# Tuning a minibinder against the ATP-cone domain of NrdR

The surface this binder covers is mostly helical: a stretch of nonpolar and aromatic side chains, bordered by lysines, glutamines and an arginine, with a strand and loop at one edge. It belongs to the ATP-cone domain of NrdR, a transcriptional repressor from Clostridium botulinum. Nothing here is measured in a lab: every structure and outcome is computed.

Target sequence: VLVVKKDLTRENFNKEKIINGLIIACQKRPVSRKQIEDIAYEIEKSISNRMVTEIASKDIGEMIMDKLKQVDEISYVRFASVYRQFKDINT

Starting binder: SEEEEEREDLLESLQGIKGFFFDFLGFDPEFEASFDEALDERLSAENLTKEEIYERFKEAFEEAARLQ

Predicted structure:
Amino acid sequence: VLVVKKDLTRENFNKEKIINGLIIACQKRPVSRKQIEDIAYEIEKSISNRMVTEIASKDIGEMIMDKLKQVDEISYVRFASVYRQFKDINT
Amino acid sequence: SEEEEEREDLLESLQGIKGFFFDFLGFDPEFEASFDEALDERLSAENLTKEEIYERFKEAFEEAARLQ
Repeated sequence: VLVVKKDLTRENFNKEKIINGLIIACQKRPVSRKQIEDIAYEIEKSISNRMVTEIASKDIGEMIMDKLKQVDEISYVRFASVYRQFKDINT
Repeated sequence: SEEEEEREDLLESLQGIKGFFFDFLGFDPEFEASFDEALDERLSAENLTKEEIYERFKEAFEEAARLQ
């Protein structure tokens, strides 16, 4: 699956990028490495279940926000505060 | 202090999340440079509250967007 970015470049979906972003978002929060890995796994599975060849990077961002909201509210607020600014600028 | 540590933790988190999203979403480097300059200017003040930090991040994004 190819991730289509804002500049229309494409890169292969990389679960490790999602994990690294989640580690940053949850820095010094009570969110375990396992919880982060589970979120990334669930996102990977959701993308696979769509049976598509391409997915927009912003759609993955929405998936991350939805999962973080369920795990740690502060991590979610930090992530969403940045992401929503990027999303609003593009749309 | 605990308040100072919480503020520093917030700043580190927002900066890291910003860096992640510039790469992940595919924003061009000129926009990123404009945002970084706008943010640095807005974070030069001392003793910002958490609310002010969030507001300053939002203002920096808005300014960078206007400069495009």

The 68-residue binder makes most of its contacts through helix 1, with more from the following loop and helices 2 and 3. A script picks the mutations, and each variant is compared with the baseline, the best design so far.

## 1. p.Asp9Gln

The p.Asp9Gln variant is predicted to bind about as well as the baseline. Asp9, on binder helix 1, forms a salt bridge with target Lys28. Neutral glutamine still rests against that lysine but loses the bridge, and binder Glu12 drops its hydrogen bond to target Gln27. These polar contacts seem to contribute little. The baseline stands.

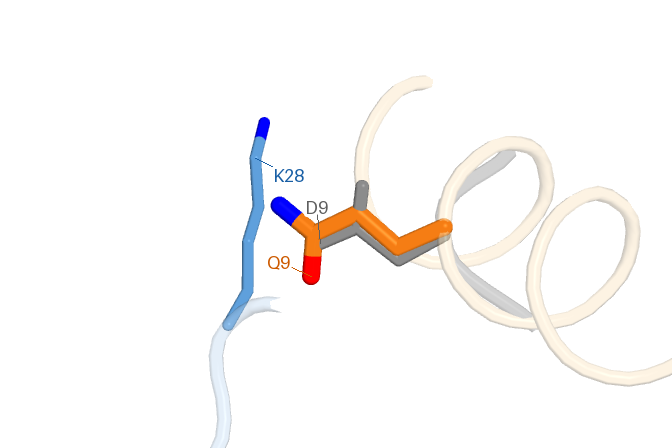
p.Asp9Gln beside target Lys28, with the old side chain in gray, the new one in orange and target residues in blue. Dashes in these pictures mark polar contacts in a single prediction; the text follows the consensus of the predictions, so the two can differ.

## 2. p.Phe27Ala

For predicted binding, p.Phe27Ala is inconsequential. From the loop after helix 1, binder Phe27 reaches target Lys6, Phe86, Ile89 and Asn90, while alanine reaches only Phe86. Removing a whole ring at no clear cost suggests that a residue can touch plenty without being essential. The baseline keeps Phe27.

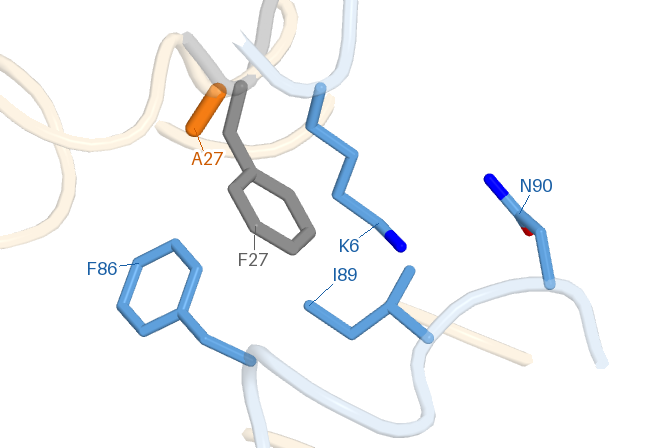
p.Phe27Ala with target Lys6, Phe86, Ile89 and Asn90.

## 3. p.Leu25Pro

With p.Leu25Pro, predicted affinity falls sharply. Binder Leu25 ends helix 1, where it makes a backbone-to-backbone hydrogen bond with target Lys6 and lies against Ser57, Lys58, Tyr83 and Phe86. The proline variant has no reliable placement on the target. Proline lacks an amide hydrogen and restricts the backbone, so it plausibly disturbs both the helix end and that pairing. Leucine stays.

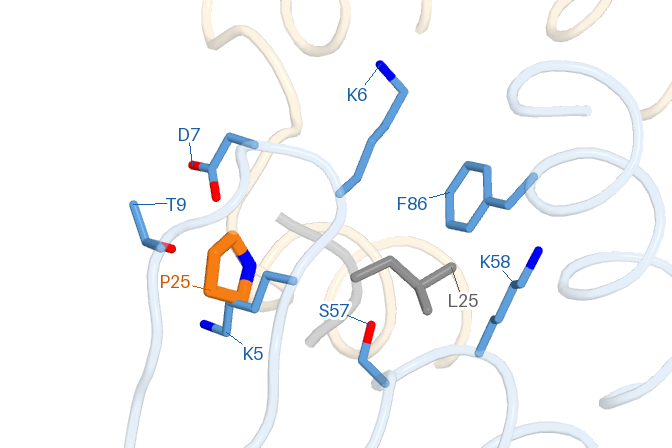
p.Leu25Pro laid onto the baseline's pose, near target Lys6, Ser57, Lys58 and Phe86.

## 4. p.Leu25His

When it comes to p.Leu25His, predicted binding stays about where it was. Histidine keeps the backbone bond to target Lys6 and the contacts with Ser57 and Lys58, trading Tyr83 and Phe86 for a hydrogen bond to Ser57. Binder Asp23 also loses its salt bridge to target Lys5. Together with the proline result, this suggests that backbone geometry matters more here than the exact side chain. The baseline is unchanged.

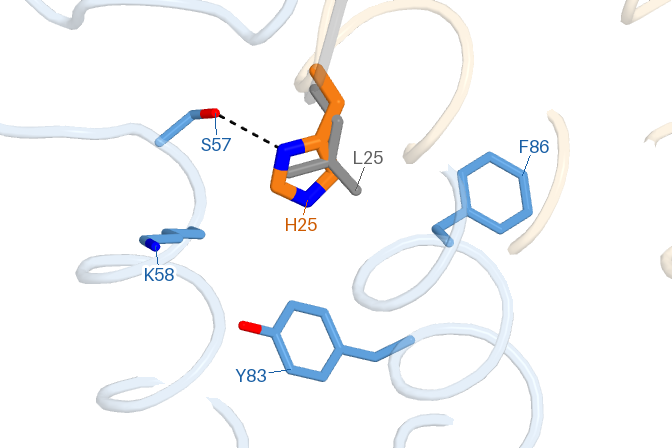
p.Leu25His with target Ser57, Lys58, Tyr83 and Phe86.

## 5. p.Leu14Tyr

The p.Leu14Tyr variant is predicted to bind worse. Leu14, midway along binder helix 1, leans on target Arg78. With tyrosine, the modelled complex is too uncertain to yield contacts. A long, rigid ring may not fit where leucine does, though that remains a guess. The mutation is dropped.

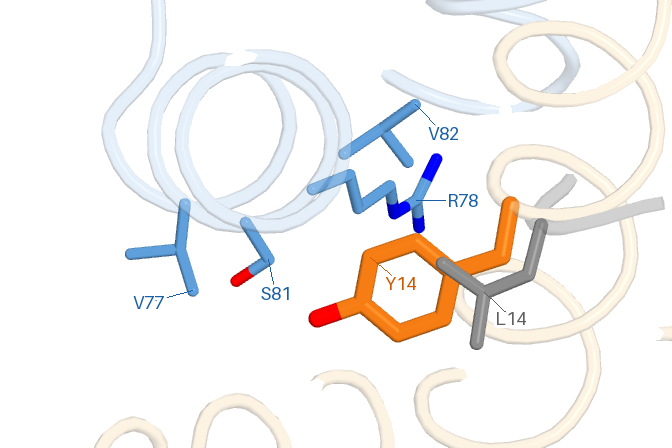
p.Leu14Tyr near target Val77, Arg78, Ser81 and Val82.

## 6. p.Phe24Met

p.Phe24Met has no clear effect on predicted binding. Phe24, late in binder helix 1, nestles against target Ile18, Ser57 and Ile60. Methionine only grazes Lys5, Ser57, Ile60, Gly61 and Ile64 of the target. A flexible, nonpolar chain apparently serves about as well as the ring, even with looser contact. Phe24 remains in the baseline.

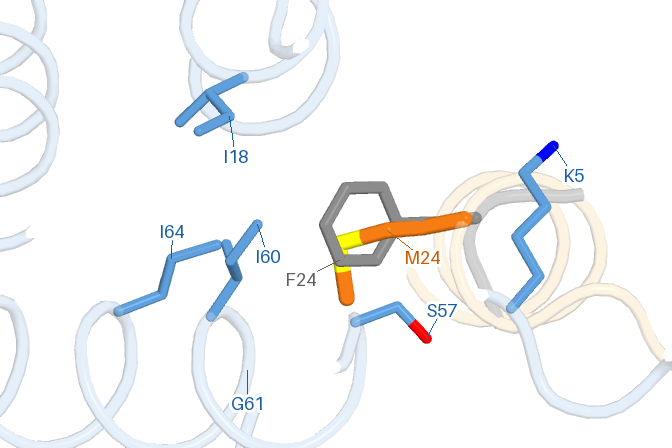
p.Phe24Met with target Lys5, Ile18, Ser57, Ile60, Gly61 and Ile64.

## 7. p.Phe61Thr

Predicted affinity declines with p.Phe61Thr. From binder helix 3, Phe61 covers target Val82, Gln85, Phe86 and Ile89. The threonine variant gives no trustworthy bound arrangement. Small, polar threonine probably cannot cover this largely nonpolar patch, and it is also less comfortable in a helix. Phenylalanine is retained.

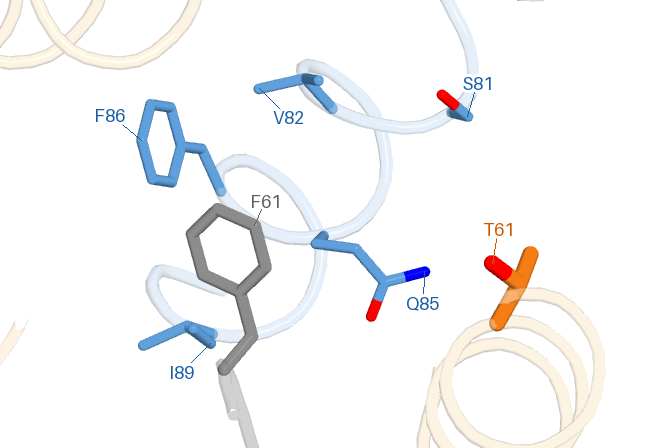
p.Phe61Thr laid onto the baseline's pose, near target Val82, Gln85, Phe86 and Ile89.

## 8. p.Asp9Glu

As for p.Asp9Glu, predicted binding holds steady. Glutamate preserves the charge and still touches target Lys28, but the salt bridge disappears, as does the hydrogen bond from binder Glu12 to target Gln27. This mirrors the glutamine variant and reinforces the idea that the bridge is dispensable. The baseline is still the starting design.

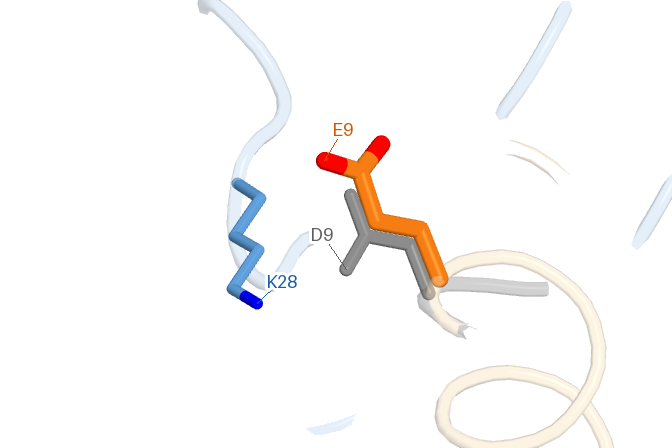
p.Asp9Glu beside target Lys28.

## 9. p.Phe20Trp

The p.Phe20Trp variant is predicted to bind far better. On binder helix 1, Phe20 sits against target Gly21 and Phe79. Tryptophan keeps both, extends to Ile24 and Ile64, and hydrogen-bonds to the backbone of target Lys17.

Glycine has no side chain, so target Gly21 likely leaves a hollow that the larger ring fills more completely, while the indole NH offers a donor that phenylalanine lacks. The gain comes despite binder Asp23 losing its bridge to target Lys5 and binder Phe61 leaving target Ile89. Trp20 joins the baseline.

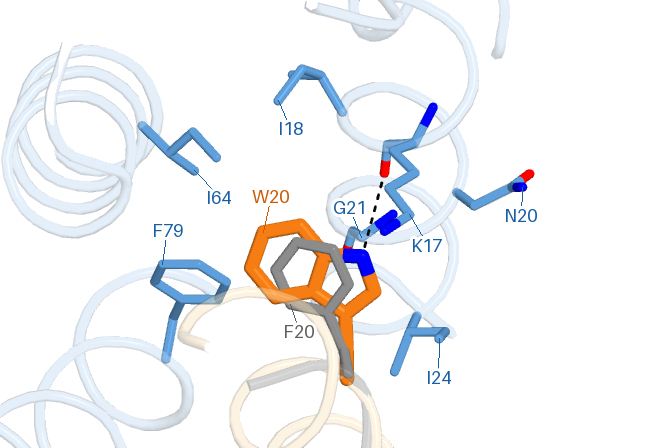
p.Phe20Trp with target Lys17, Gly21, Ile24, Ile64 and Phe79.

## 10. p.Phe24Gln

For predicted binding, p.Phe24Gln is very harmful. Glutamine gives up the ring's contacts with target Ile18, Ser57 and Ile60 and lies against Lys17 instead. Binder Asp23 loses its salt bridge to that lysine and binder Leu25 leaves target Tyr83, although binder Phe61 regains target Ile89. Similarly sized methionine is tolerated on the earlier baseline, so polarity is the likely problem: an amide is a poor partner for isoleucines. The variant is set aside.

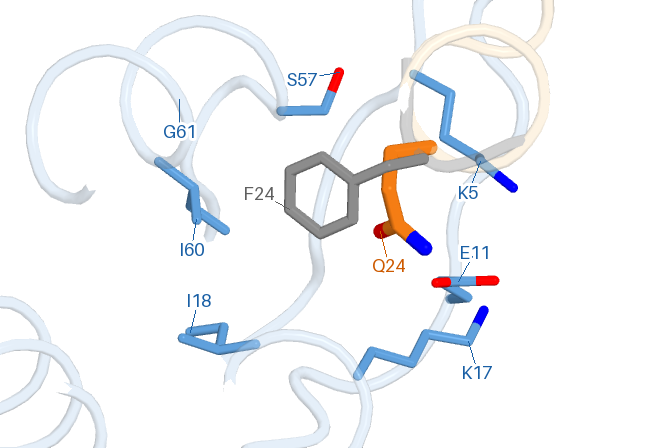
p.Phe24Gln with target Lys17, Ile18, Ser57 and Ile60.

## 11. p.Phe22Leu

With p.Phe22Leu, predicted affinity drops steeply. Phe22 on binder helix 1 touches target Phe86, and so does leucine, so the contacts do not explain the loss. The ring may pair better with its aromatic neighbor or help support the binder's own fold. Phe22 stays.

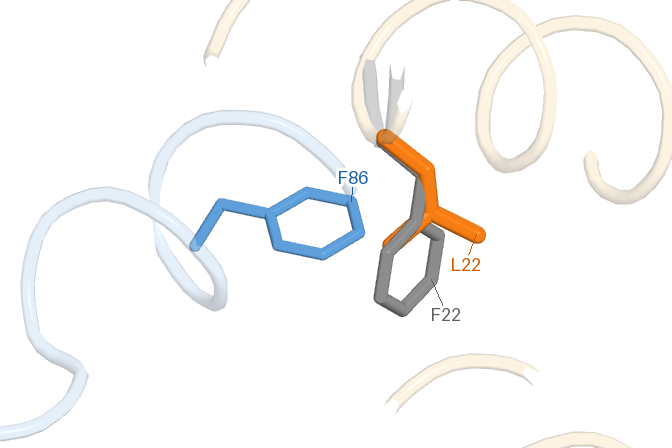
p.Phe22Leu beside target Phe86.

## 12. p.Phe35Leu

Turning to p.Phe35Leu, predicted binding gets better. Neither side chain at this position on binder helix 2 has a steady contact with the target. The changes appear on helix 3, where binder Tyr54 picks up target Val77, binder Phe57 meets target Val82, and binder Phe61 returns to target Ile89. The smaller residue may let the binder's helices settle differently, bringing helix 3 closer to the target. Leu35 is carried forward alongside Trp20.

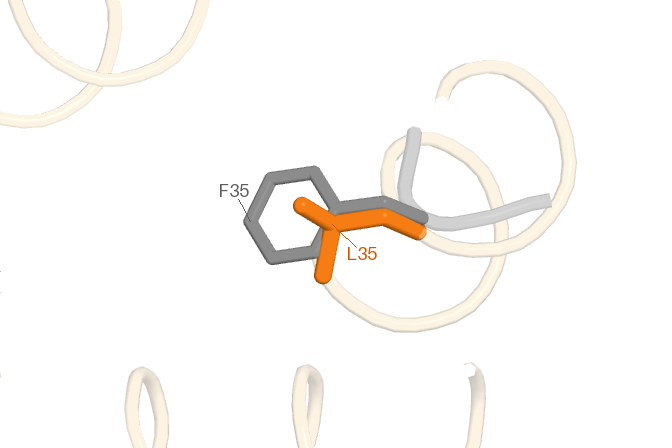
p.Phe35Leu, with no target residue close enough to be drawn.

## 13. p.Ala65Glu

The p.Ala65Glu variant is predicted to bind far worse. Near the end of binder helix 3, Ala65 just brushes target Ile89. Glutamate presses against it, putting a charge beside a nonpolar side chain, which probably accounts for the penalty.

The effects spread. Binder Phe31 loses target Ile89 and binder Leu25 loses target Tyr83. Binder Ser13 gains hydrogen bonds to target Arg78 and the backbone of target Ile24, and binder Trp20 gains contact with target Lys17, but these do not compensate. Alanine is kept.

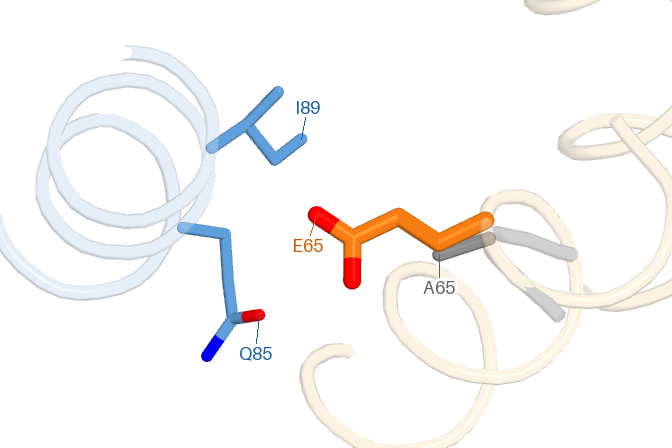
p.Ala65Glu with target Gln85 and Ile89.

## 14. p.Ser13Glu

p.Ser13Glu is predicted to be detrimental to binding. Ser13 on binder helix 1 rests against target Arg78. Glutamate keeps that contact, forms a salt bridge with the arginine and also reaches target Gln27, so the contacts alone give no reason for the decline. Perhaps crowding, or stripping water from the carboxylate, costs more than the bridge returns. The baseline keeps serine.

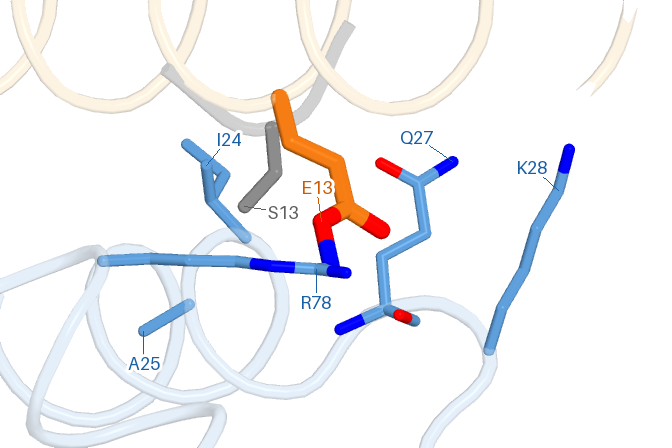
p.Ser13Glu with target Gln27 and Arg78.

## 15. p.Phe21Leu

Predicted affinity improves with p.Phe21Leu. From binder helix 1, Phe21 faces target Phe79, Val82, Tyr83 and Phe86. Leucine keeps all of these partners, and binder Leu14 and Phe61 both gain contact with target Val82. A more compact side chain may fit better among the target's rings and let its neighbors close in. Leu21 enters the baseline with Trp20 and Leu35.

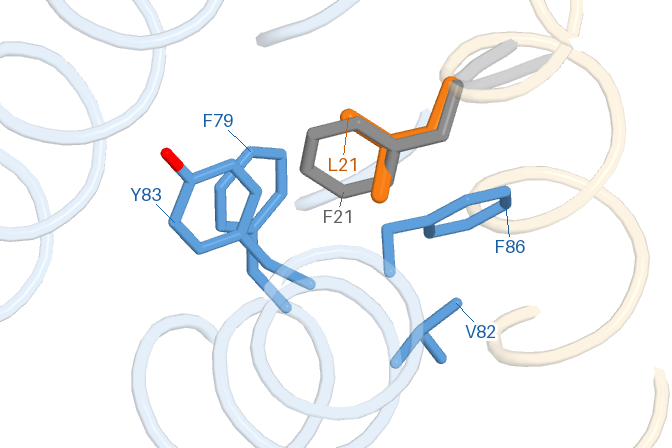
p.Phe21Leu with target Phe79, Val82, Tyr83 and Phe86.

## 16. p.Ile17Met

When it comes to p.Ile17Met, predicted binding gets worse. Ile17 on binder helix 1 fits against target Ala25, Arg78, Phe79 and Val82. Methionine keeps these and adds target Ile24, while binder Asp23 recovers its bridge to target Lys5. The added contacts leave the decline unexplained, though branched isoleucine may match the site better than a flexible chain. Ile17 remains.

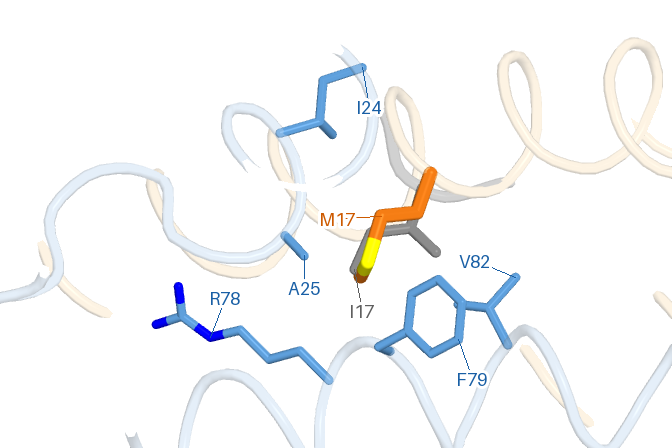
p.Ile17Met with target Ile24, Ala25, Arg78, Phe79 and Val82.

## 17. p.Leu21Tyr

The p.Leu21Tyr variant is predicted to bind much more weakly. Tyrosine touches the same target residues as leucine: Phe79, Val82, Tyr83 and Phe86. However, binder Leu14 loses target Val82, and binder Phe24 loses target Lys17 and Ile18. Leucine outperforms both aromatics at this position, which suggests limited room, and tyrosine's hydroxyl may add the cost of burying a polar group. Leu21 holds its place.

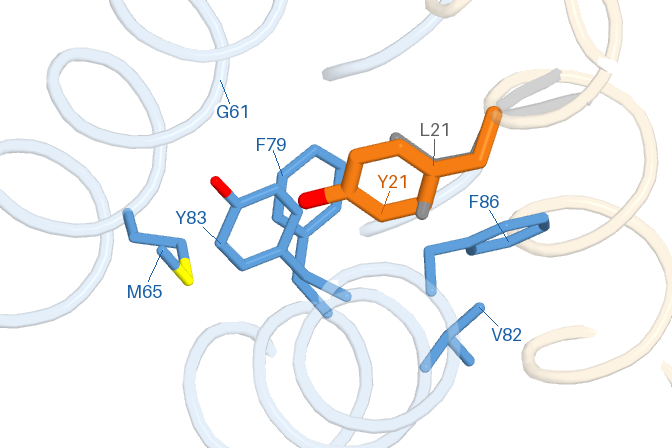
p.Leu21Tyr with target Phe79, Val82, Tyr83 and Phe86.

## 18. p.Phe24Asn

For predicted binding, p.Phe24Asn is harmful. In this baseline, binder Phe24 contacts target Lys17, Ile18, Ser57 and Ile60, whereas asparagine only skims Val3, Lys5, Phe13 and Lys17. Binder Leu25 loses its backbone bond to target Lys6 and its contact with Tyr83, and binder Asp23 loses its bridge to target Lys17.

New contacts, from binder Trp20 to target Phe13 and binder Leu25 to target Ile60, do not make up the difference. As with glutamine, an amide seems ill suited to this nonpolar spot. The baseline keeps Phe24.

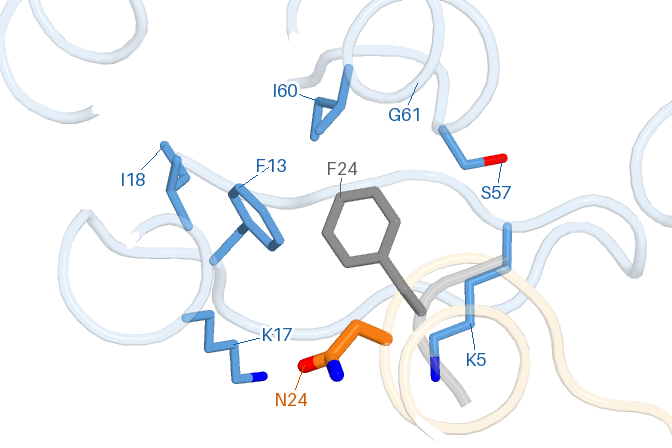
p.Phe24Asn with target Lys5, Phe13, Lys17, Ile18, Ser57 and Ile60.

## The best design

The best design is p.Phe20Trp + p.Phe21Leu + p.Phe35Leu. It is predicted to bind far better than the starting binder, and its interface is modelled with confidence.

Final binder: SEEEEEREDLLESLQGIKGWLFDFLGFDPEFEASLDEALDERLSAENLTKEEIYERFKEAFEEAARLQ

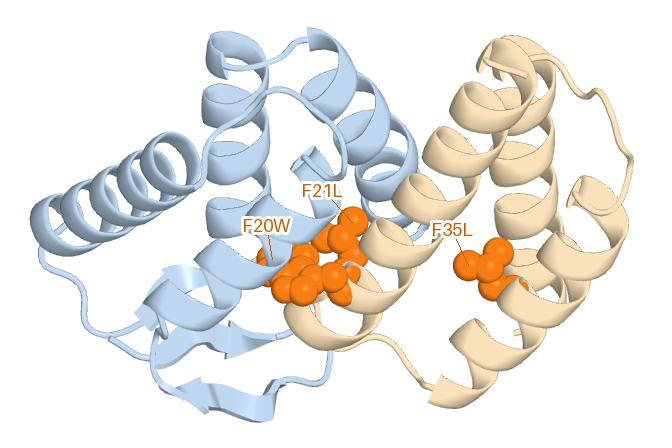
The whole final complex, with the target in pale blue, the binder in pale orange and the side chains that differ from the start as orange spheres.

## What this target wants

The predictions favor a nonpolar face on binder helix 1, with each side chain sized to its site. Binder position 20 prefers tryptophan, which covers target Gly21 and hydrogen-bonds to the backbone of target Lys17. Position 21 prefers leucine among target Phe79, Val82, Tyr83 and Phe86. Leu14, Ile17 and Phe22 each beat the alternative tried, and position 24 favors a sizeable nonpolar residue, phenylalanine or methionine. Position 25 accepts leucine or histidine, both of which preserve the backbone bond to target Lys6.

On binder helix 3, the predictions favor Phe61 over the target's Val82 and Phe86, and small, uncharged Ala65 beside target Ile89. Leu35 on helix 2 appears to help indirectly. The salt bridge at binder position 9 and the ring at position 27 look optional.

The predictions disfavor proline at binder position 25, tyrosine at 14 or 21, amides at 24, threonine at 61 and glutamate at 13 or 65. On this surface, they reward well-fitted nonpolar packing more than an extra salt bridge or a longer list of contacts.